# Reviewing a nanobody interface against a molybdopterin synthase sulfur carrier

The chemical problem at this site is a mixed surface. Nonpolar side chains from a strand region and nearby loops lie beside a helix bearing acidic residues, so a binder has to cover greasy patches without burying charges that lack partners. The target is the molybdopterin synthase sulfur carrier subunit from Schistosomatidae, possibly a single domain of it, and the binder is a 121-residue nanobody.

Target sequence: MTICNKKVLLFGEASELVGCKEITIQFPLSCTNKTLKDIIIEQLVKLEPLKDSLTVAVNWKYTDINTSLNQISIEEIEELAILPPISGG

Starting nanobody: QVQLQESGGGLEQPGGSLRLSCATSGVSSFIYEVGWYRQAPGKQRELVATFDEYGSIKYADFVEGRFTISRDNAKNTVYLQMNGLRPEDTAVYYCHAARYSFRTGTTYDYWGQGTQVTVSS

This is the structural model for those sequences.
């Protein structure tokens, strides 16, 4: 198994809970959208109160990461952002 | 906590078929290997067939195209279709899952109880 490092941007309440605006954490080279969120929260445990409401944006695109089983190549992601609860939707 | 429960073992004749099932439960952030191992009496446990973290399949050489691993993610179940059974396939077959914890940076191995496959000589 191979691990890579990726910078994660944190906004709003997510940034307030973790205490920073960006942080580098570890990922596998590939995983599903659902697993991506779980990996982030496993490493940034202060986000647990938001686990059912936060959104992960991959390369400036909102994705339905909570329900998708699609495989993503983590190595190819340029930017990951953790957004607090979305409006509308 | 990953929990694994095998089923589908039994007694079969040479050339026969069995389908093993492994029901998985428990929540884990990252499973990088899931599949089947076997252990005959007096022998070491050996790989039969596995999926890796990319979904790629690996078979042991002794499988020789006779076994097929598959999975149904909706049912959280992994299968081993065993065709062309031989007496040397007699063993306890174990479901295995390997987890990586991004919190601790370590791996954990989970094993089922095993299901007996016996092929008469």

All structures and outcomes here come from a structure prediction model, and none has been tested by experiment. Residues are numbered sequentially along each chain, without an antibody numbering scheme. Each step applies its swaps to the template, meaning the best design so far. Swapped residues always belong to the nanobody, whose binding loops are CDR1, CDR2 and CDR3.

## 1. Tyr32 to Trp, Glu53 to Val, Tyr54 to Gln

This combination scores far below the starting design. In the template, Tyr32 of CDR1 and Glu53 of CDR2 both rest against target Met1, while Tyr54 lies on target Leu29 and Ser30. The variant has no reliable modelled pose. Extra bulk near Met1 or a more polar neighbour for Leu29 could be responsible, but the swaps cannot be separated.

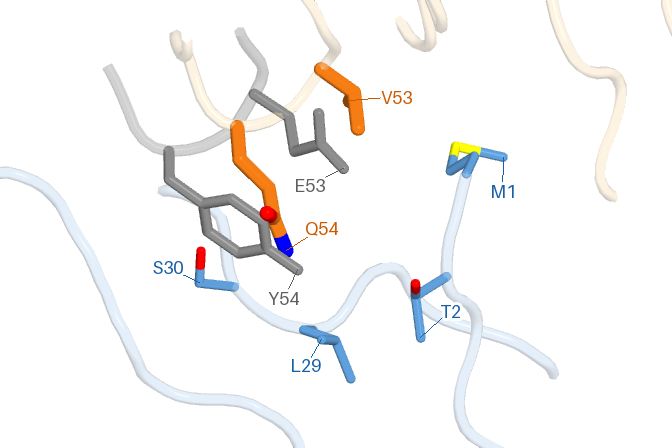
Glu53 to Val and Tyr54 to Gln near target Met1, Thr2, Leu29 and Ser30, with old side chains gray, new ones orange and target residues blue. Each close-up shows one of several predicted models, with close polar atoms joined by dashes; only those that persist from model to model count as bonds in the text.

## 2. Ser29 to Thr, Phe30 to Leu, Arg99 to Ala

The variant underperforms in silico. In the template's CDR1, Ser29 grazes target Glu42 and Phe30 leans on target Met1 and Pro28. Arg99, in CDR3, forms a salt bridge with Glu42. Alanine cannot make that bridge and leucine offers less surface than phenylalanine, so either may contribute to the loss of a dependable pose.

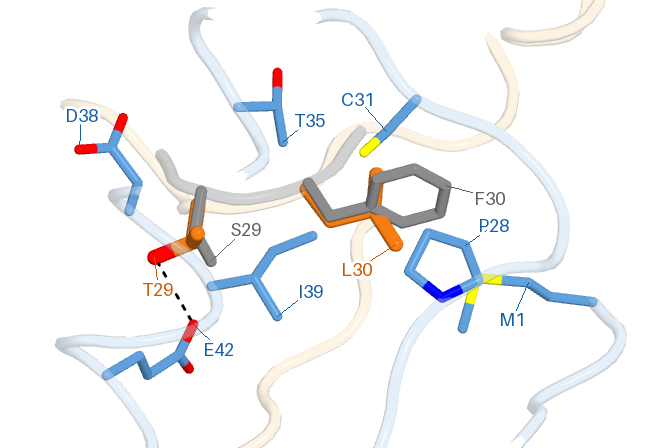
Phe30 to Leu and Ser29 to Thr, with target Met1, Pro28, Asp38, Ile39 and Glu42 among the residues drawn.

## 3. Gly105 to Leu

This swap is expected to reduce affinity. Gly105, in CDR3, has no consistent contact with the target, yet the leucine variant cannot be placed with confidence. Lost contacts do not explain this. Glycine may permit a loop shape that leucine disfavors.

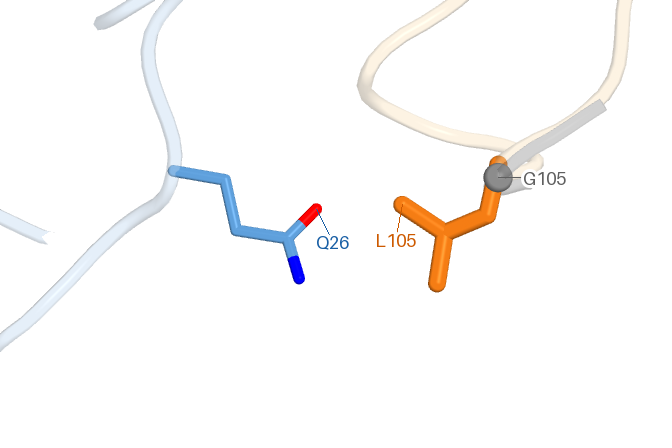
Gly105 to Leu, shown with target Gln26.

## 4. Ser29 to Tyr, Phe102 to Arg, Arg103 to Thr

By the score, this design is far inferior, and its binding pose is unresolved. The template's Phe102, in CDR3, nestles among target Ile3, Gln26, Phe27, Pro28, Ile39 and Gln43, while Arg103 lies against target Glu42. Putting a charge into that largely nonpolar patch is a plausible cost, although the shorter side chain at 103 and the bulkier one at 29 may also matter.

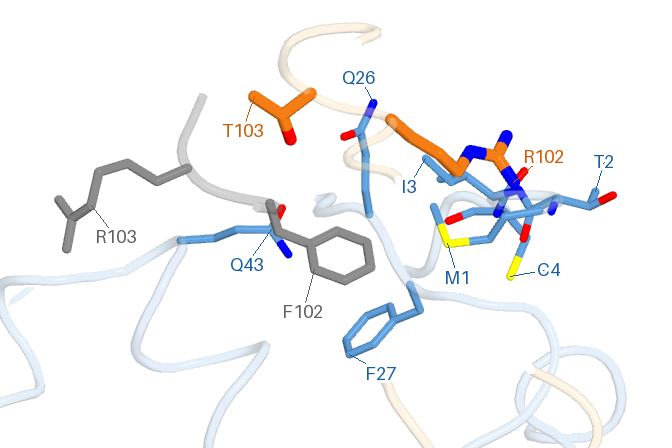
Phe102 to Arg and Arg103 to Thr, laid onto the earlier design's pose near target Ile3, Gln26, Phe27 and Gln43.

## 5. Ser28 to Thr, Ile57 to Thr

The pair scores level with the template, which stays in place. Neither original residue holds a steady target contact. Thr28, in CDR1, now brushes target Asp38, and Thr57, in CDR2, remains uninvolved. Such peripheral changes appear easy to accommodate.

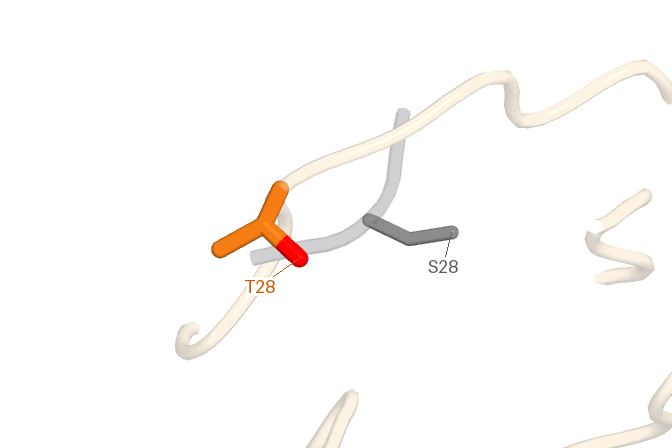
Ser28 to Thr, with no target residue close enough to draw.

## 6. Phe30 to Tyr, Tyr54 to Ser, Ser101 to Tyr

Predicted affinity is essentially unchanged, so these swaps are not kept. Tyr30 retains target Met1 and Pro28 and extends to Cys31 and Ile39, while the binder's Phe102 also reaches Met1. Against that, Ser54 gives up target Leu29 and Ser30 for a glancing contact with Gln71. In CDR3, Tyr101 only skims target Glu42, to which serine made a hydrogen bond. Gains and losses may cancel.

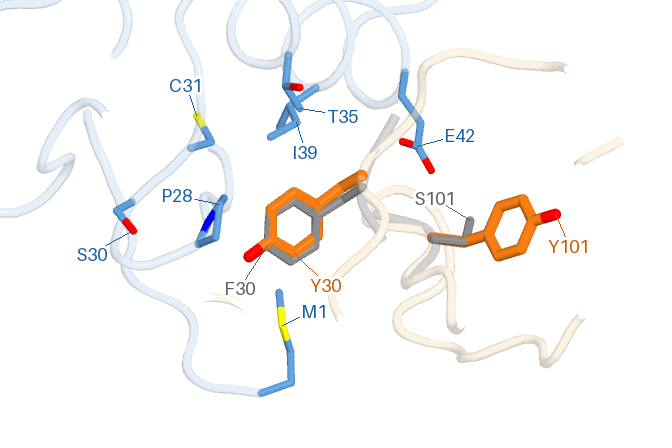
Phe30 to Tyr and Ser101 to Tyr near target Met1, Pro28, Cys31, Ile39 and Glu42.

## 7. Ser28 to Thr, Ser29 to Gly, Glu53 to Asp

This design outperforms the start in silico and becomes the template. Thr28 lightly meets target Lys34 and Asp38. Position 29 trades its faint contact with target Glu42 for a backbone hydrogen bond to Asp38. Position 53 leaves target Met1 and makes a backbone hydrogen bond to Gln71, and the binder's Arg103 gains contact with target Val45. Smaller side chains at 29 and 53 may let the backbone approach polar partners, though neither swap is tested alone.

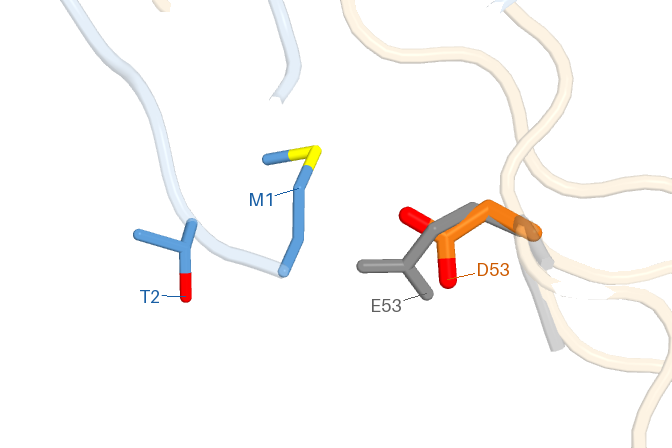
Glu53 to Asp, shown with target Met1 and Thr2.

## 8. Phe102 to Ile

The variant is expected to be a much weaker binder. In the template, Phe102 fills the patch around target Ile3, Phe27, Pro28 and Ile39, and its backbone hydrogen-bonds to target Glu42. With isoleucine, no trustworthy pose emerges. Since this is a lone swap between hydrophobic residues, it suggests that the patch needs the size and flat shape of the ring as well as its greasiness.

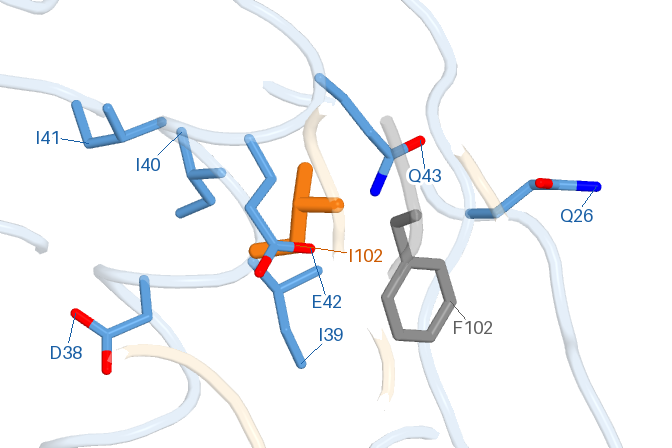
Phe102 to Ile, laid onto the earlier design's pose near target Gln26, Ile39, Glu42 and Gln43.

## 9. Thr28 to Ser

Restoring serine leaves the score about where it is, and the template keeps Thr28. The light contact with target Asp38 persists while that with Lys34 disappears. The extra methyl group seems to matter little, which points to positions 29 and 53 for the gain in step 7.

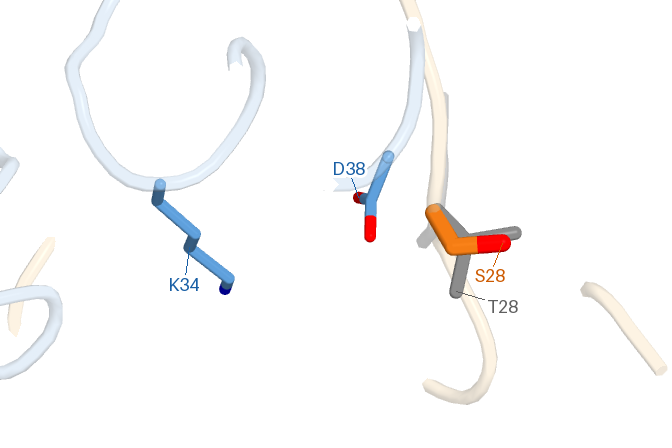
Thr28 to Ser beside target Lys34 and Asp38.

## 10. Tyr32 to Ala, Phe102 to Asp

This pair underperforms severely in silico and yields no credible pose. Alanine removes the ring that covers target Met1. Aspartate replaces the ring at 102 with a short, negative side chain, probably ill suited both to the nonpolar patch and to nearby target Glu42. The result fits step 8 but says little about Tyr32 alone.

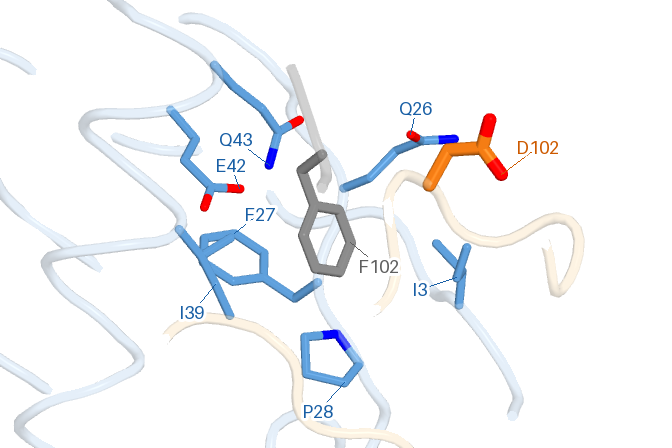
Phe102 to Asp, laid onto the earlier design's pose among target Ile3, Phe27, Pro28, Ile39 and Glu42.

## 11. Gly29 to Asp, Asp53 to Pro

A large drop in affinity is predicted. The template uses the backbone at these positions to hydrogen-bond with target Asp38 and Gln71, respectively, and the variant's placement is uncertain. Asp29 would bring negative charge toward an acidic helix, while proline restricts the backbone and lacks an amide hydrogen. Either could disrupt the fit.

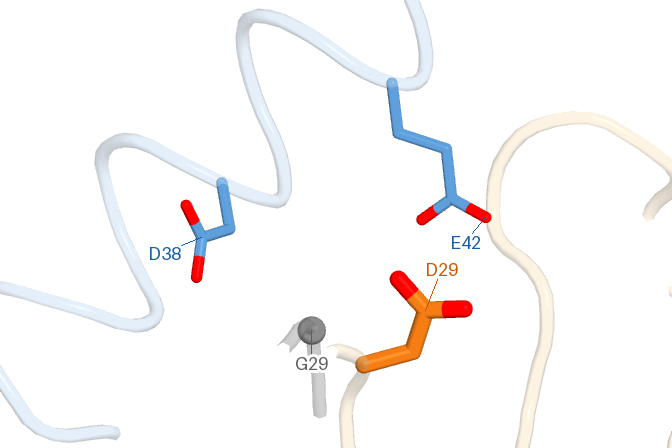
Gly29 to Asp near target Asp38 and Glu42.

## 12. Asp53 to Met

Methionine is inferior by the score. The backbone hydrogen bond to target Gln71 survives, so the contacts leave the decline unexplained. A short polar side chain may suit this part of CDR2 better than a long nonpolar one.

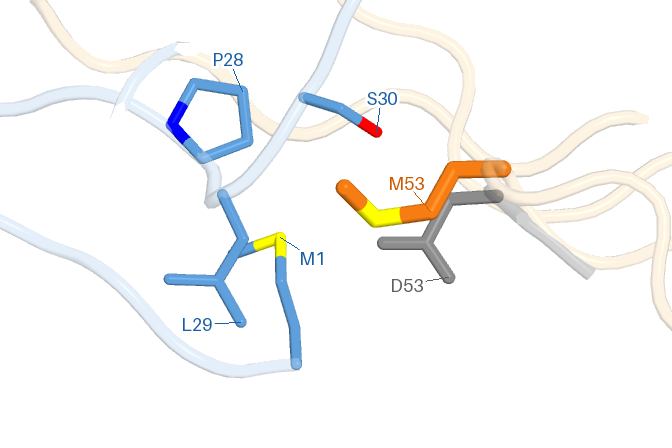
Asp53 to Met near target Met1, Pro28, Leu29 and Ser30.

## 13. Phe30 to Ser, Tyr100 to Val

The design lands far below the template in score. By now Phe30 spans target Met1, Pro28, Cys31, Thr35 and Ile39, while Tyr100 of CDR3 covers target Met1 and Ile3. Both rings give way to small side chains, and the model finds no convincing pose. Lost nonpolar coverage is a likely cause, with each position's share unknown.

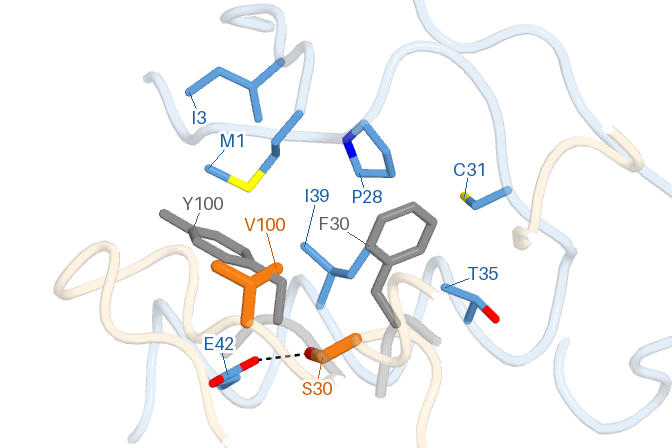
Phe30 to Ser and Tyr100 to Val, with target Met1, Ile3, Pro28, Thr35 and Ile39 among those drawn.

## 14. Asp109 to His

No appreciable change in affinity is expected, and Asp109 stays. Neither side chain at this CDR3 position engages the target consistently, which may be why removing the negative charge has so little effect.

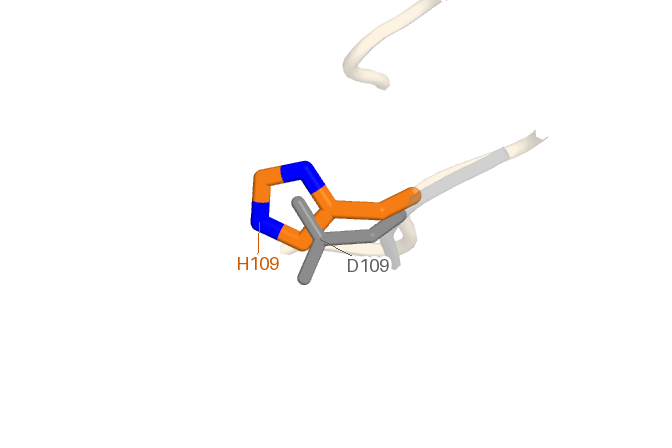
Asp109 to His, with no target residue near enough to show.

## 15. Ile57 to Thr, Lys58 to Glu

The variant is superior by the score, and both swaps enter the template. These CDR2 positions make no steady target contact before or after, so direct interactions cannot account for the gain. An effect on loop shape or overall charge is possible. Thr57 was part of the neutral step 5, which hints at Glu58, but that was a different template.

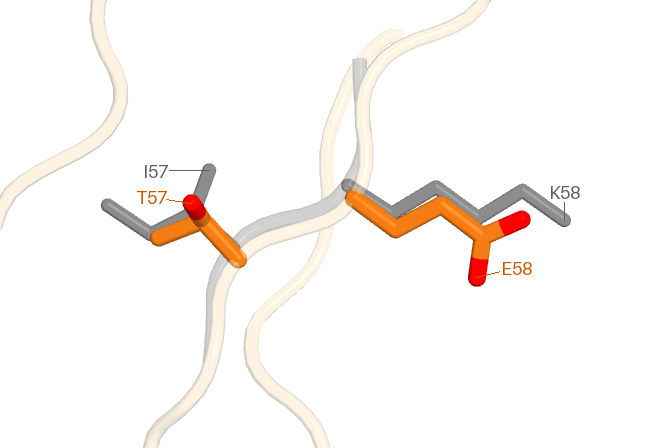
Ile57 to Thr and Lys58 to Glu, with no target residue within drawing range.

## 16. Tyr54 to Leu

This swap is expected to enhance affinity and is carried forward. Tyrosine and leucine both sit against target Leu29, so no new partner explains the improvement. A compact aliphatic side chain may simply fit that leucine more closely than a bulky ring does.

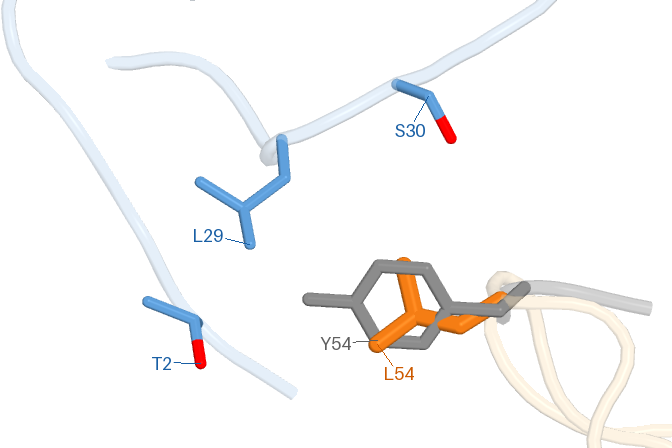
Tyr54 to Leu beside target Thr2, Leu29 and Ser30.

## 17. Asp53 to Ser, Tyr100 to Arg

In silico, the pair underperforms by a wide margin. Asp53 now only grazes target Ser30 and Gln71, and serine does the same. Arg100 keeps target Met1 but loses the contact that tyrosine makes with Ile3. The visible loss is at 100, where a flexible, charged side chain probably covers nonpolar surface poorly, but a contribution from Ser53 cannot be excluded.

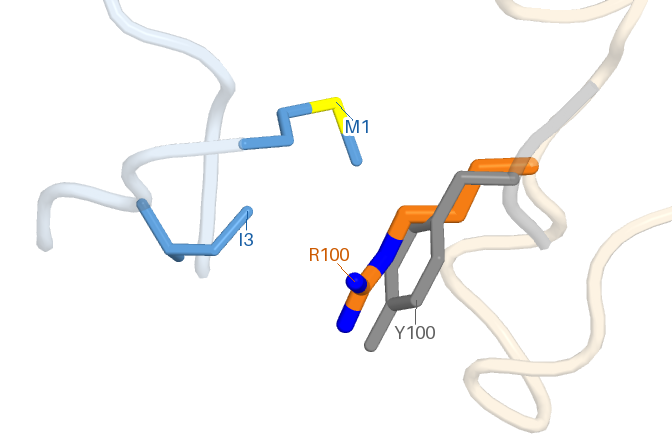
Tyr100 to Arg next to target Met1 and Ile3.

## 18. Arg103 to Tyr

The tyrosine variant is expected to be a weaker binder. Both side chains lie along target Glu42 and Val45, but only arginine hydrogen-bonds to the backbone of Glu42. Losing that bond, along with a positive charge beside an acidic residue, probably accounts for the decline.

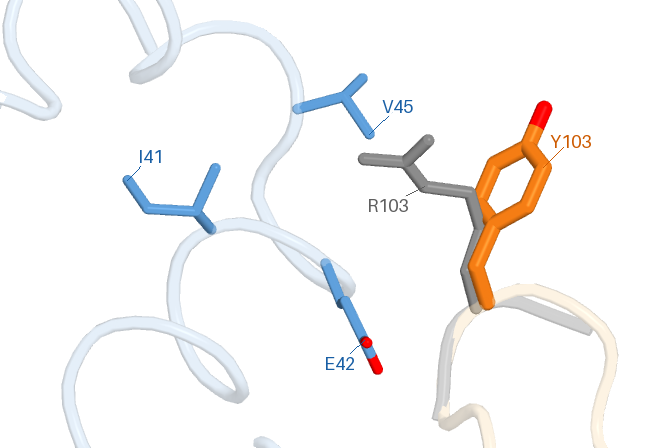
Arg103 to Tyr near target Ile41, Glu42 and Val45.

## 19. Tyr100 to Ile, Phe102 to Pro

This design scores far below the template and has no well-defined pose. It removes the ring over target Met1 and Ile3 together with the ring seated among Phe27, Pro28 and Ile39. Proline also cannot donate a backbone hydrogen bond to target Glu42. The result agrees with earlier changes at both positions without separating them.

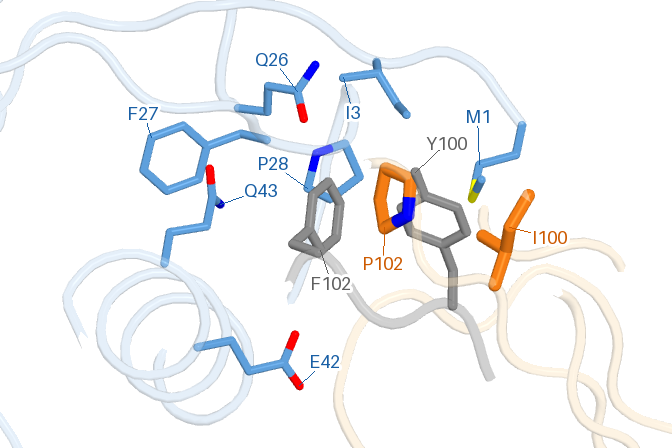
Phe102 to Pro and Tyr100 to Ile, laid onto the earlier design's pose near target Met1, Ile3, Phe27, Pro28 and Glu42.

## The resulting design

The best design overall is the template from step 16. It carries Ser28 to Thr, Ser29 to Gly, Glu53 to Asp, Tyr54 to Leu, Ile57 to Thr and Lys58 to Glu, with CDR3 unchanged. It scores far above the start, although its predicted interface is only moderately confident.

Final nanobody: QVQLQESGGGLEQPGGSLRLSCATSGVTGFIYEVGWYRQAPGKQRELVATFDDLGSTEYADFVEGRFTISRDNAKNTVYLQMNGLRPEDTAVYYCHAARYSFRTGTTYDYWGQGTQVTVSS

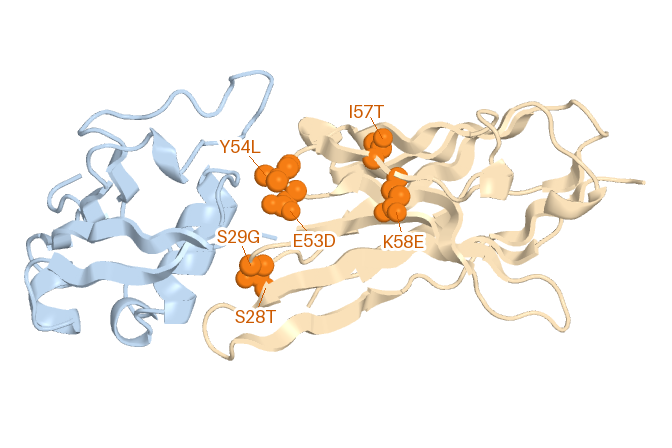
The whole final complex, with the target pale blue, the binder pale orange and side chains that differ from the start as orange spheres.

## What this target wants from a binder

The predictions favor aromatic coverage of the target's nonpolar surface. The clearest case is binder Phe102, seated among target Ile3, Gln26, Phe27, Pro28, Ile39 and Gln43, where even isoleucine is a poor substitute. Binder Phe30, Tyr32 and Tyr100 gather around target Met1, with Phe30 reaching Pro28, Thr35 and Ile39, and Tyr100 reaching Ile3. These rings look worth keeping, though they are only changed in combinations, and tyrosine appears tolerable at 30. Against target Leu29, leucine is preferred to tyrosine at binder position 54.

Along the target's helix, the models favor positive side chains and close backbone contact. Binder Arg99 forms a salt bridge with target Glu42, and Arg103 hydrogen-bonds to that residue's backbone. In CDR1, the backbones of Gly29 and Val27 bond to target Asp38 and Lys34, respectively. Aspartate at binder position 53 and the Thr57 and Glu58 pair are also favored, for less clear reasons, while positions 28 and 109 accept the swaps tried.

The predictions argue against shrinking the aromatic side chains at 30, 32, 100 and 102, placing charge on the nonpolar patch, or giving up the arginines near target Glu42. They also disfavor leucine in place of binder Gly105 and, more tentatively, an acidic residue at 29 or proline where the backbone makes a hydrogen bond.